# Tuning a nanobody against a YopX domain protein

The target is a YopX protein domain-containing protein, and the sequence used here may be just one domain of it. The site is a patch of beta strands and adjoining loops, where aromatic side chains lie among acidic ones.

Target sequence: MKQIRLGDFIEVTERLDQESFFGQLIDIAPCIWARGDFLRLVDDAGNEVQVNTVNIDMINGTVVGEIIRNAHGFMYCEEKI

The binder is a nanobody, a single antibody domain whose framework carries the loops CDR1, CDR2 and CDR3.

Starting nanobody: QVQLQESGGGLVQPGGSLRLSCSASGSTSSIKSNGWYRQALGKQRELVANIFSSGITSYIDSVKGRFTISRDNAKNMVYLQMNSLKPEDTAVYFCNARVRRGPGSPRYYEYWGQGTQVTVSS

Backbone model:
């Protein structure tokens, strides 16, 4: 599994529309009304996006299998090929 | 629209160096960031390095200290200097460009080059 830390720059691609955002991970918190965790990303111009991990298809161009929040940010693995 | 072309790939021995180049044409002033990605045989594509138009850079852990992304705005070129190459760096390397979908939008269009092969083998 690969570790992403708060402060890291990542690309996130959402499953439904294949739209991407590239920004710095500034926060991760559990979603209180549904499954998953919310990621908050901010780009170098200050634009913010909040994305639920259940809606994520790719991180850094890699289709993800599992995303696990931890004390440093989150870990993810590649979806099996 | 943005068109990208990679070059500079090749065969190199472990510990060697290569410099990849990415030439951009078209609406190049609209580019907000550029990235280098790689895809090894039987693996998914992964980000390697990114540079924003502001000059801020970022790298994945496995290449930090070995790879350097840079940009020459006058020539519309993006480079990836790869030092201390290892067999696990063997992959097709792709350049991309990101253009915002609209003014102030947090979303963007991605444009991709065709890729250039890097092979690190004795």
């Amino acid at each position: 599994m690969k570790q992403i830390r708060l402060g890291d720059f990542i690309e996130v691609t959402e499953r439904l529309d294949q739209e991407s955002f590239f920004g710095q991970l500034i926060d991760i918190a559990p979603c209180i009304w549904a499954r998953g965790d919310f990621l908050r990303l901010v780009d170098d111009a200050g634009n913010e996006v909040q994305v639920n991990t259940v809606n994520i298809d790719m991180i850094n161009g890699t289709v993800v299998g599992e995303i696990i929040r931890n004390a440093h940010g989150f870990m993810y693995c590649e979806e099996k090929i | 629209q943005v068109q990208l072309q990679e070059s500079g790939g090749g065969l190199v021995q472990p510990g060697g160096s290569l410099r990849l180049s990415c030439s951009a044409s078209g609406s190049t002033s609209s580019i907000k960031s550029n990235g280098w990605y790689r895809q090894a045989l039987g693996k998914q594509r992964e980000l390697v390095a990114n540079i924003f138009s502001s000059g801020i850079t970022s790298y994945i852990d496995s290449v930090k200290g070995r790879f350097t992304i840079s940009r020459d705005n006058a020539k519309n070129m993006v480079y990836l200097q790869m030092n201390s190459l290892k067999p696990e760096d063997t992959a097709v390397y792709f350049c991309n460009a990101r253009v915002r979908r609209g003014p102030g939008s947090p979303r963007y269009y991605e444009y991709w080059g065709q890729g250039t092969q890097v092979t690190v083998s004795s």

All the structures and binding effects below are predicted by computer, and none has been measured. Residues are numbered sequentially along each chain, not by an antibody scheme.

In the starting model, the nanobody's framework rests against the target's loop from N60 to V63. CDR2 covers the target's F9, F22 and D44, while arginines in CDR3 pair with its E11, E14, E19 and D43. Each trial makes a pair of mutations in the best design so far and is compared with that design. Mutations are always in the nanobody, and they are discarded unless described as kept.

## CDR2 and the far end of CDR3

### Trial 1: What happens with F52G in CDR2 and E110D in CDR3?

Result: The predicted effect is strongly negative. The nanobody's F52 lies against the target's F9, F22 and D44, and glycine removes that ring entirely. Aspartate shortens residue 110 but keeps its negative charge, which starts out near the target's E11. The variant has no reliable modelled position on the target. Losing the aromatic contact is a plausible cause, though the two changes are not separated.

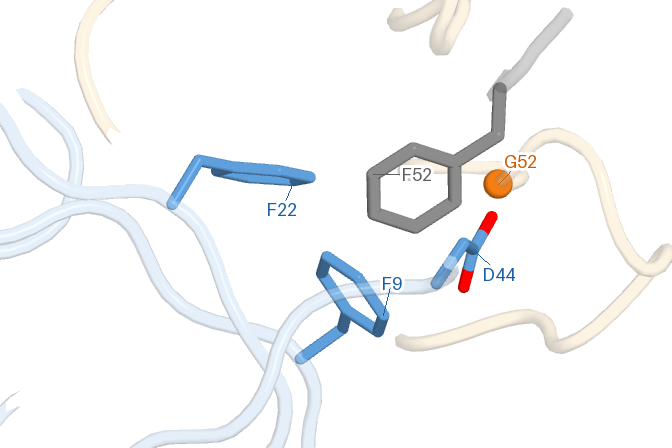
F52G beside the target's F9, F22 and D44, with the old side chain gray, the new one orange and target residues blue, as in all the close-ups. In every panel, a dashed line is a polar contact in that particular model; the discussion ignores those that don't recur across predictions.

### Trial 2: How does the design respond to F52I with Y108M?

Result: Predicted affinity is much lower. Isoleucine keeps position 52 hydrophobic, but a branched chain cannot offer a flat face to the target's F9 and F22. In CDR3, methionine replaces a tyrosine that only grazes the target's S20 and F22. No dependable complex emerges, which suggests that hydrophobicity alone may not be enough at 52.

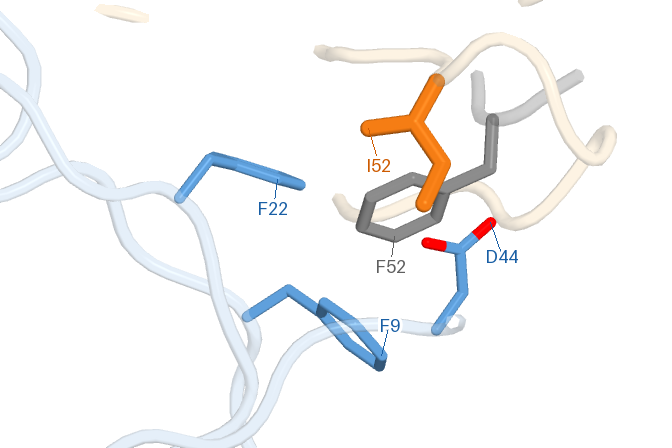
F52I with the target's F9, F22 and D44.

### Trial 3: What do Y108Q and E110D do together in CDR3?

Result: The predicted effect is strongly positive. Where the tyrosine hardly made contact, Q108 hydrogen-bonds to the target's E11 and to the backbone of F22. It also settles against S20 and F21 and forms a backbone-to-backbone hydrogen bond with S20. D110 is still near the like-charged E11, but now hydrogen-bonds to S20.

Elsewhere, the nanobody's K32 gains a salt bridge to the target's D43, and its Y37 meets N60 and G61. Its I56, D61 and P106 lose contacts with the target's F9, R5 and F21, respectively. Smaller polar side chains seem to let CDR3 lie closer along the target strand, though neither mutation can claim the gain alone. Both are kept.

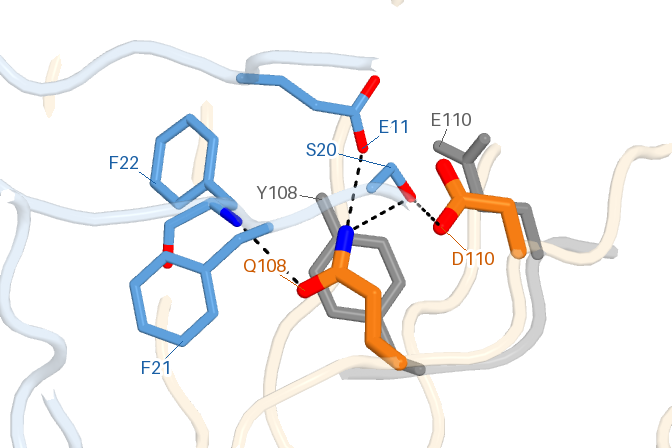
Y108Q and E110D with the target's E11, S20, F21 and F22.

## The charged and polar contacts of the loops

### Trial 4: What follows from I56R in CDR2 and R98W in CDR3?

Result: Predicted affinity falls sharply. I56 only skims the target's F9 and D44, but the nanobody's R98 both forms a salt bridge with E11 and leans on F22. Tryptophan could offer a surface to the ring, but has no charge for the glutamate. The variant's placement is uncertain, and the lost salt bridge is the likelier suspect.

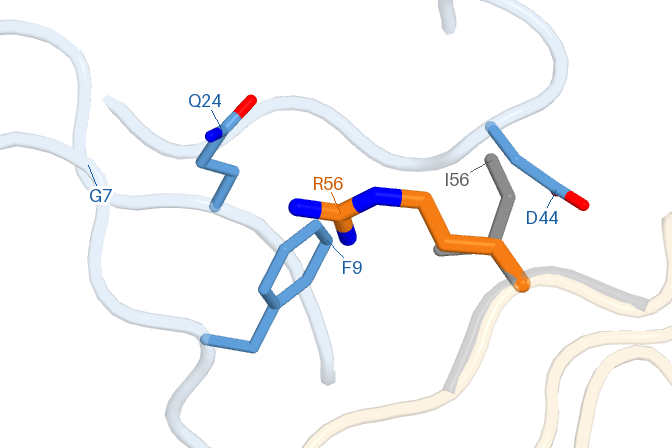
I56R overlaid on the earlier design's pose, with the target's G7, F9, Q24 and D44.

### Trial 5: What about K32L in CDR1 with R98E?

Result: This pair has a large negative predicted effect. Leucine cannot keep the salt bridge from K32 to the target's D43, and glutamate at 98 would face the target's E11 with the same charge. The model finds no convincing binding arrangement, as might be expected when two attractions to an acidic surface disappear.

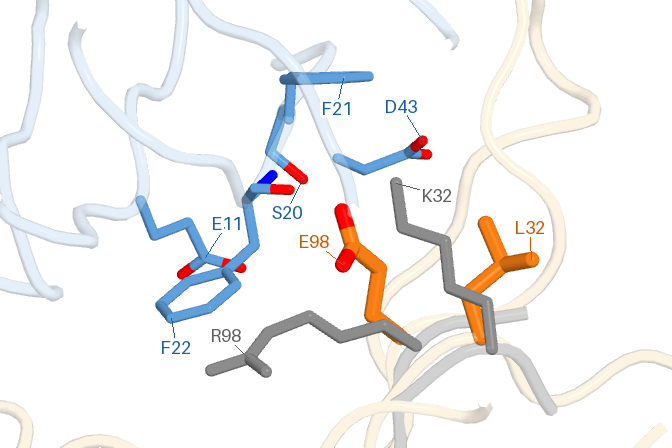
K32L and R98E overlaid on the earlier design's pose, with the target's E11, S20, F21, F22 and D43.

### Trial 6: How do the CDR3 neighbours R107D and Q108G fare?

Result: The design has far lower predicted affinity. The nanobody's R107 pairs with the target's E14 and E19 and also touches F21 and V49. Aspartate is short and would repel those glutamates. Glycine removes the Q108 side chain that reaches the target's E11, and it may loosen the backbone beside S20. Either change could explain why no trustworthy complex appears.

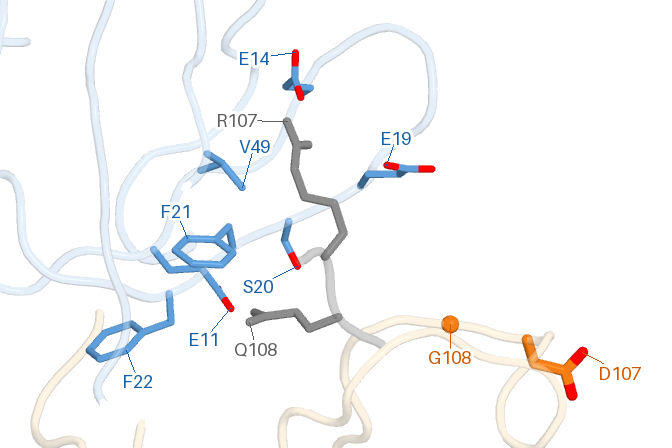
R107D and Q108G overlaid on the earlier design's pose, with the target's E11, E14, E19, S20, F21, F22 and V49.

### Trial 7: What is the effect of K32F with F52H?

Result: In the prediction, it is strongly negative. Phenylalanine at 32 gives up the salt bridge to the target's D43. Histidine keeps a ring at 52, but a smaller, more polar one, probably less suited to the target's F9 and F22. The variant cannot be placed with confidence, so its new contacts are unknown.

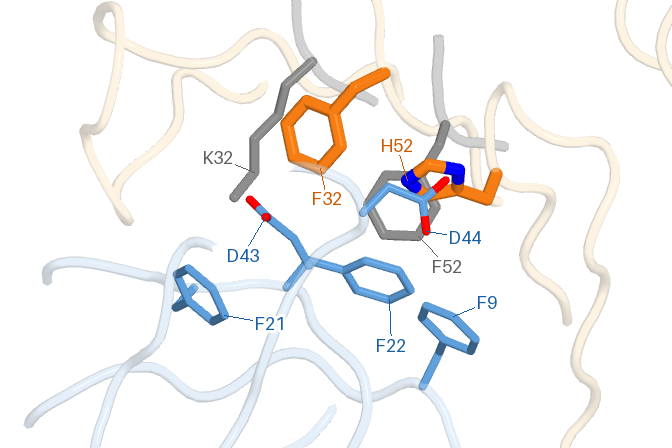
F52H and K32F with the target's F9, F21, F22, D43 and D44.

### Trial 8: What comes of S54H in CDR2 and Q108L in CDR3?

Result: Predicted affinity drops a long way. The nanobody's small S54 hydrogen-bonds to the target's D44, a geometry that the bulkier histidine may not reproduce. Leucine is close to glutamine in size, but lacks the amide that can bond to the target's E11 and F22 backbone. The complex is left unresolved, perhaps because both polar contacts are disturbed.

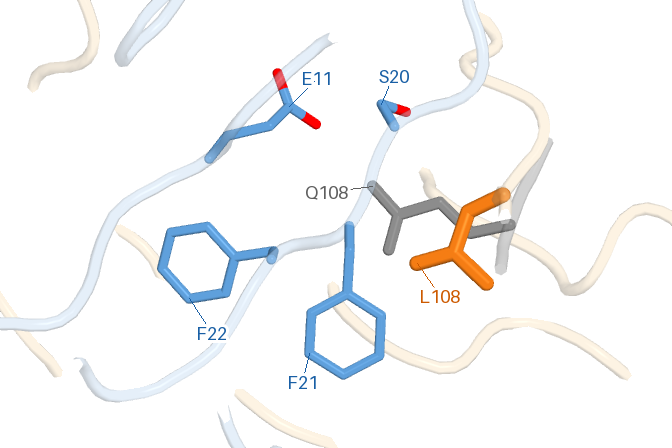
Q108L overlaid on the earlier design's pose, with the target's E11, S20, F21 and F22.

## The middle of CDR3 and the loops beside it

### Trial 9: What happens when R101K joins P106V?

Result: Predicted affinity is higher. Lysine at 101 preserves the arginine's salt bridge and close contact with the target's E19. At 106, proline touched the target's V49, whereas valine lies against F21 and N47. The nanobody's Q108 also gains a further hydrogen bond, through its backbone, to the target's S20. A modest resettling of the loop may account for the gain, and both mutations are kept.

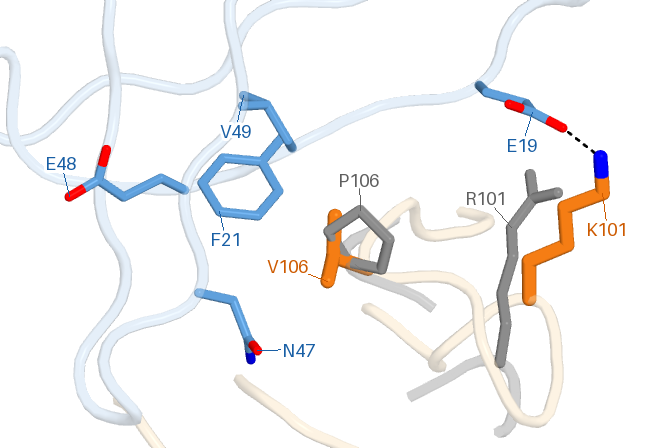
P106V and R101K with the target's E19, F21, N47, E48 and V49.

### Trial 10: How does N50L in CDR2 combine with R100E in CDR3?

Result: The combination is strongly negative for predicted binding. The nanobody's N50 sits against the target's F22, and leucine, although hydrophobic, may fit that spot poorly. R100 has no persistent partner in this design, but reversing its charge could still hurt near such an acidic site. With no reliable model of the bound variant, the cause stays open.

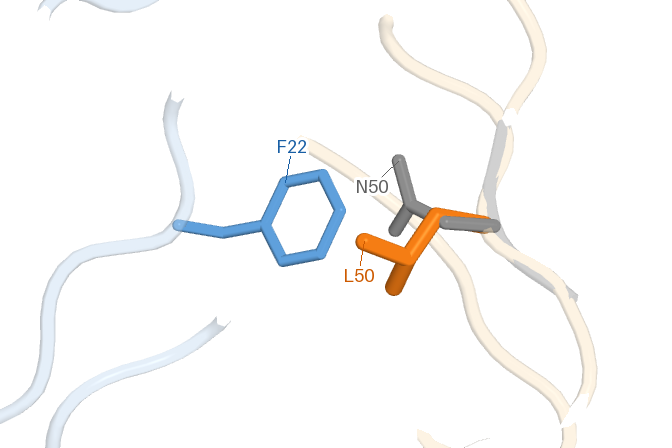
N50L overlaid on the earlier design's pose, with the target's F22.

### Trial 11: What do F52S and Y109R change?

Result: They lower predicted affinity greatly. F52 spanned the target's F9, F22, D43 and D44, while serine makes only a hydrogen bond to D44. The nanobody's S54 adds a backbone hydrogen bond to D44, but its S58 loses touch with F9. In CDR3, Y109 brushed the target's E19, and arginine finds no lasting partner. The new polar bonds appear to be a poor trade for covering the target's aromatic rings.

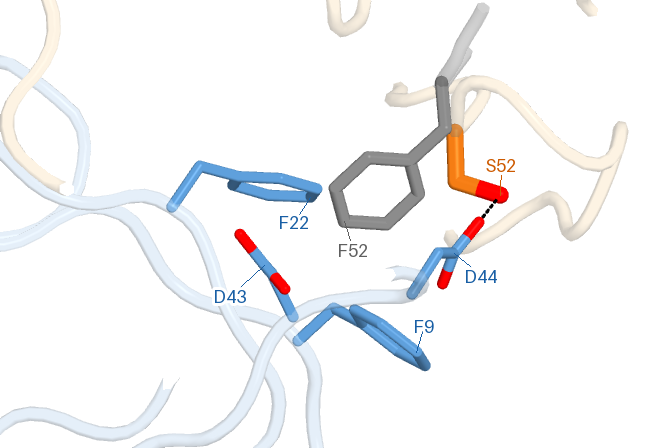
F52S with the target's F9, F22, D43 and D44.

### Trial 12: Where do V106P and R107W take the design?

Result: The predicted effect is positive. The restored proline returns to the target's V49, giving up valine's contacts with F21 and N47. R107 had a salt bridge to the target's E14 and rested on E19. Tryptophan forfeits the charge but spreads across V12, E14, E19, S20, F21, V49 and V51.

The broad ring probably gains more by covering this partly hydrophobic surface than the exposed salt bridge was worth, though proline may help by shaping the loop. Both mutations are kept.

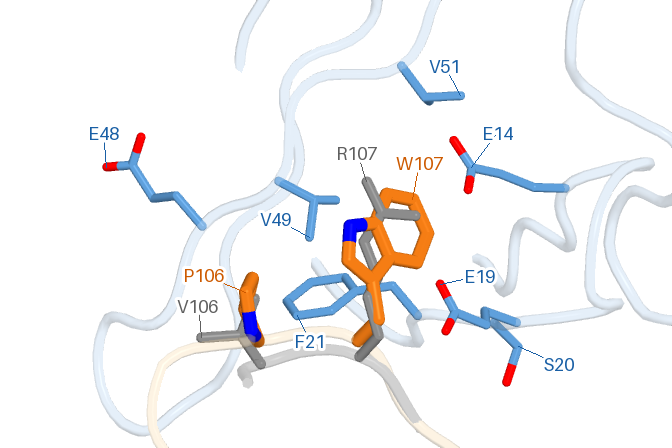
R107W and V106P with the target's E14, E19, S20, F21, E48, V49 and V51.

### Trial 13: What is the outcome of R98Y with Y109L in CDR3?

Result: Predicted affinity is far lower. Tyrosine at 98 might stack against the target's F22, but it cannot replace the salt bridge to E11. Y109 has only a glancing contact with the target's E19, although it could also support the loop's shape. The variant has no well-defined bound position, which again points tentatively to the loss of R98.

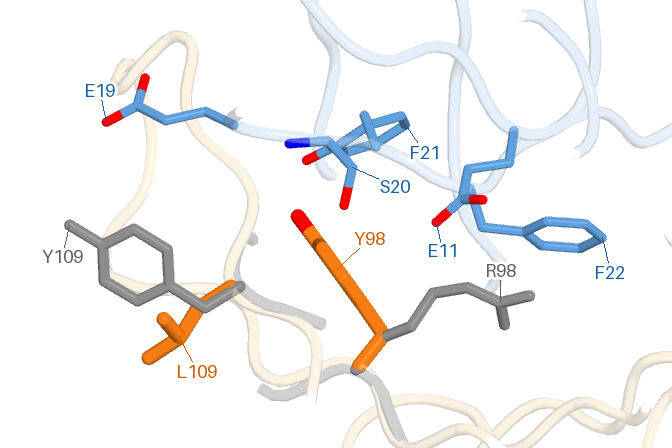
R98Y and Y109L overlaid on the earlier design's pose, with the target's E11, E19, S20, F21 and F22.

### Trial 14: How does the design handle K32L with W107A?

Result: There is a large negative effect on predicted affinity. By now K32 only grazes the target's A45 and N47, and leucine makes no consistent contact. Alanine at 107 retains just E19 from the broad patch that tryptophan covered. The nanobody's K101 also sits less closely on E19, and Q108 loses a backbone hydrogen bond to S20.

New contacts from the nanobody's Q44 to the target's I81, and from its D61 to R5, do not compensate. The missing tryptophan ring is the most likely explanation.

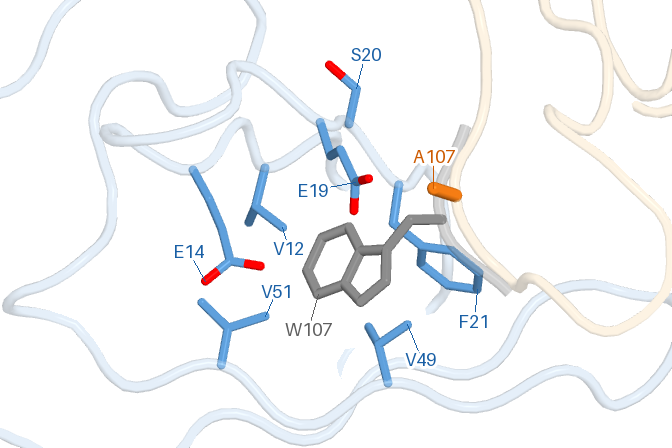
W107A with the target's V12, E14, E19, S20, F21, V49 and V51.

## Around the target's E11, S20 and F22

### Trial 15: What happens with R98Y and D110E?

Result: The pair brings much lower predicted affinity. Tyrosine again removes the salt bridge to the target's E11. Glutamate lengthens the acidic side chain at 110, which could disrupt its hydrogen bond to the target's S20 while leaving a negative charge near E11. The model yields no dependable complex, as with every other replacement of R98.

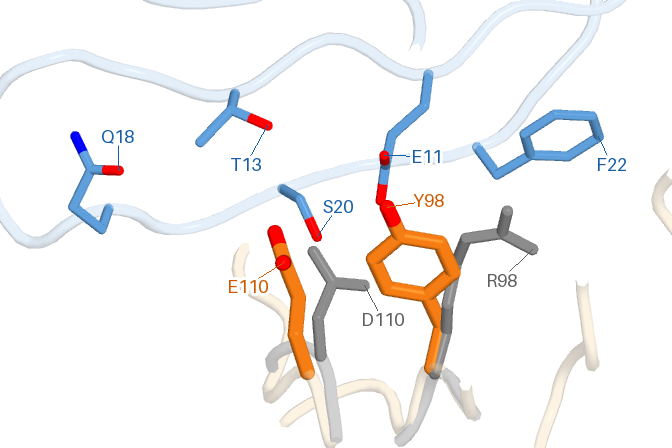
R98Y and D110E overlaid on the earlier design's pose, with the target's E11, T13, Q18, S20 and F22.

### Trial 16: What do two tyrosines, N50Y and D110Y, do?

Result: Their predicted effect is strongly negative. A large ring at 50 may crowd the target's F22, where asparagine already makes contact. At 110, tyrosine removes the like charge near the target's E11, but also the carboxylate that bonds to S20. The binding arrangement becomes uncertain, and any benefit from relieving the repulsion is hidden.

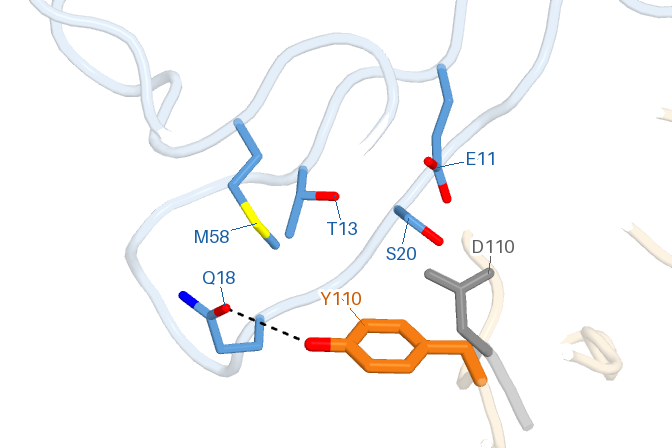
D110Y with the target's E11, T13, Q18, S20 and M58.

### Trial 17: How about S33D in CDR1 with N50S?

Result: Predicted affinity declines steeply. The nanobody's S33 lies at the edge of the target's F22, and aspartate would bring a charge next to that nonpolar ring. Serine at 50 may be too short to keep asparagine's contact with the same residue. No reliable placement is found, so both explanations are tentative.

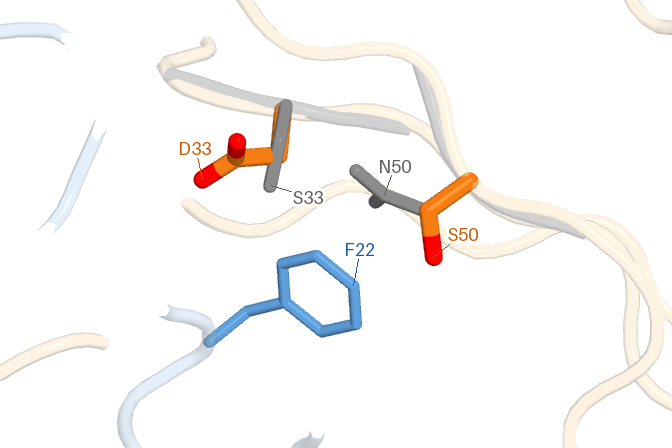
N50S and S33D overlaid on the earlier design's pose, with the target's F22.

### Trial 18: What results from N50D and S58D in CDR2?

Result: The prediction shows a large negative effect. The nanobody's N50 and S58 rest against the target's F22 and F9, respectively. Aspartate nearly matches asparagine in shape, so the likelier problem is charge: carboxylates are costly to bury against aromatic rings, especially on an already acidic target. The variant does not settle into a credible complex.

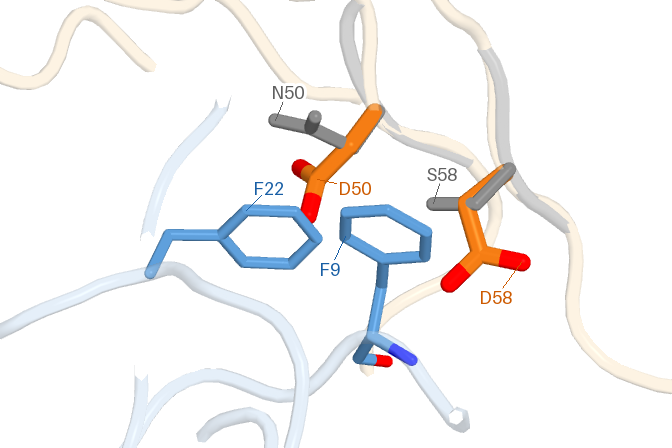
S58D and N50D overlaid on the earlier design's pose, with the target's F9 and F22.

### Trial 19: What do K32S in CDR1 and R100D in CDR3 do?

Result: Predicted affinity is much lower, and the variant cannot be positioned reliably. The contacts do not explain this, since K32 only skims the target's A45 and N47, and R100 only skims N47. The pair does remove two positive charges and add a negative one, so weaker long-range attraction to the acidic site is a possibility.

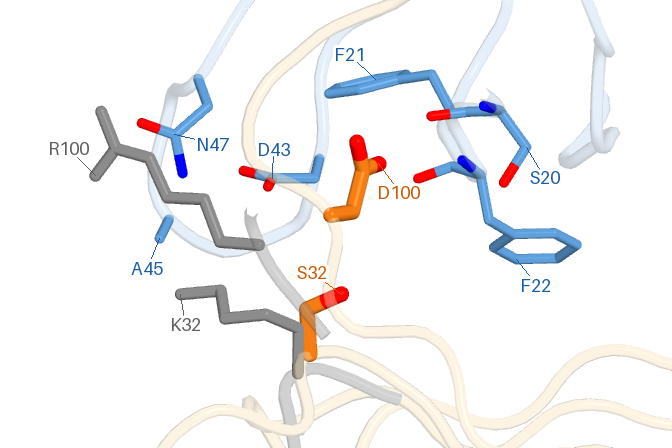
K32S and R100D overlaid on the earlier design's pose, with the target's S20, F21, F22, D43, A45 and N47.

## What this target wants from a binder

The best design overall comes from trial 12. It differs from the start by R101K, R107W, Y108Q and E110D, with position 106 back at proline. Its modelled interface is confident, and its predicted affinity is far higher than the starting nanobody's.

Final nanobody: QVQLQESGGGLVQPGGSLRLSCSASGSTSSIKSNGWYRQALGKQRELVANIFSSGITSYIDSVKGRFTISRDNAKNMVYLQMNSLKPEDTAVYFCNARVRKGPGSPWQYDYWGQGTQVTVSS

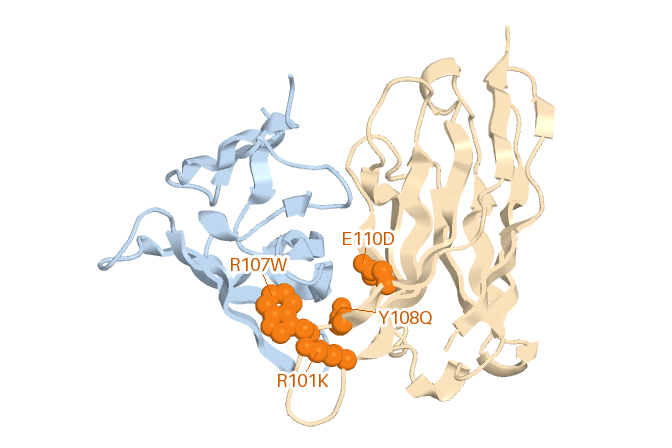
The whole final complex, with the target pale blue, the nanobody pale orange and side chains that differ from the start as orange spheres.

Because the mutations came in pairs, the lessons for single positions are inferences. The predictions favor large aromatic side chains at two nanobody positions: F52 over the target's F9 and F22, and W107 across the patch around F21, V49 and V51. They favor positive charge at R98, facing the target's E11, and at 101, facing E19. Along the target strand from S20 to F22, they favor the hydrogen bonds of Q108 and the short D110.

Small, neutral, polar residues suit the rest of CDR2, with N50 against the target's F22, S54 at D44 and S58 at F9. The framework's Y37 and Q44 through L47 supply further contacts, largely with the target's N60 to V63 loop, but no trial tests them.

The predictions argue against shrinking the aromatic anchors, replacing R98 or N50, and putting acidic residues beside the target's aromatic rings. They also argue against stripping positive charge from the nanobody's K32 and R100, even where direct contact is slight. The one favorable trial that gives up a positive charge replaces it with a tryptophan that covers much more of the target.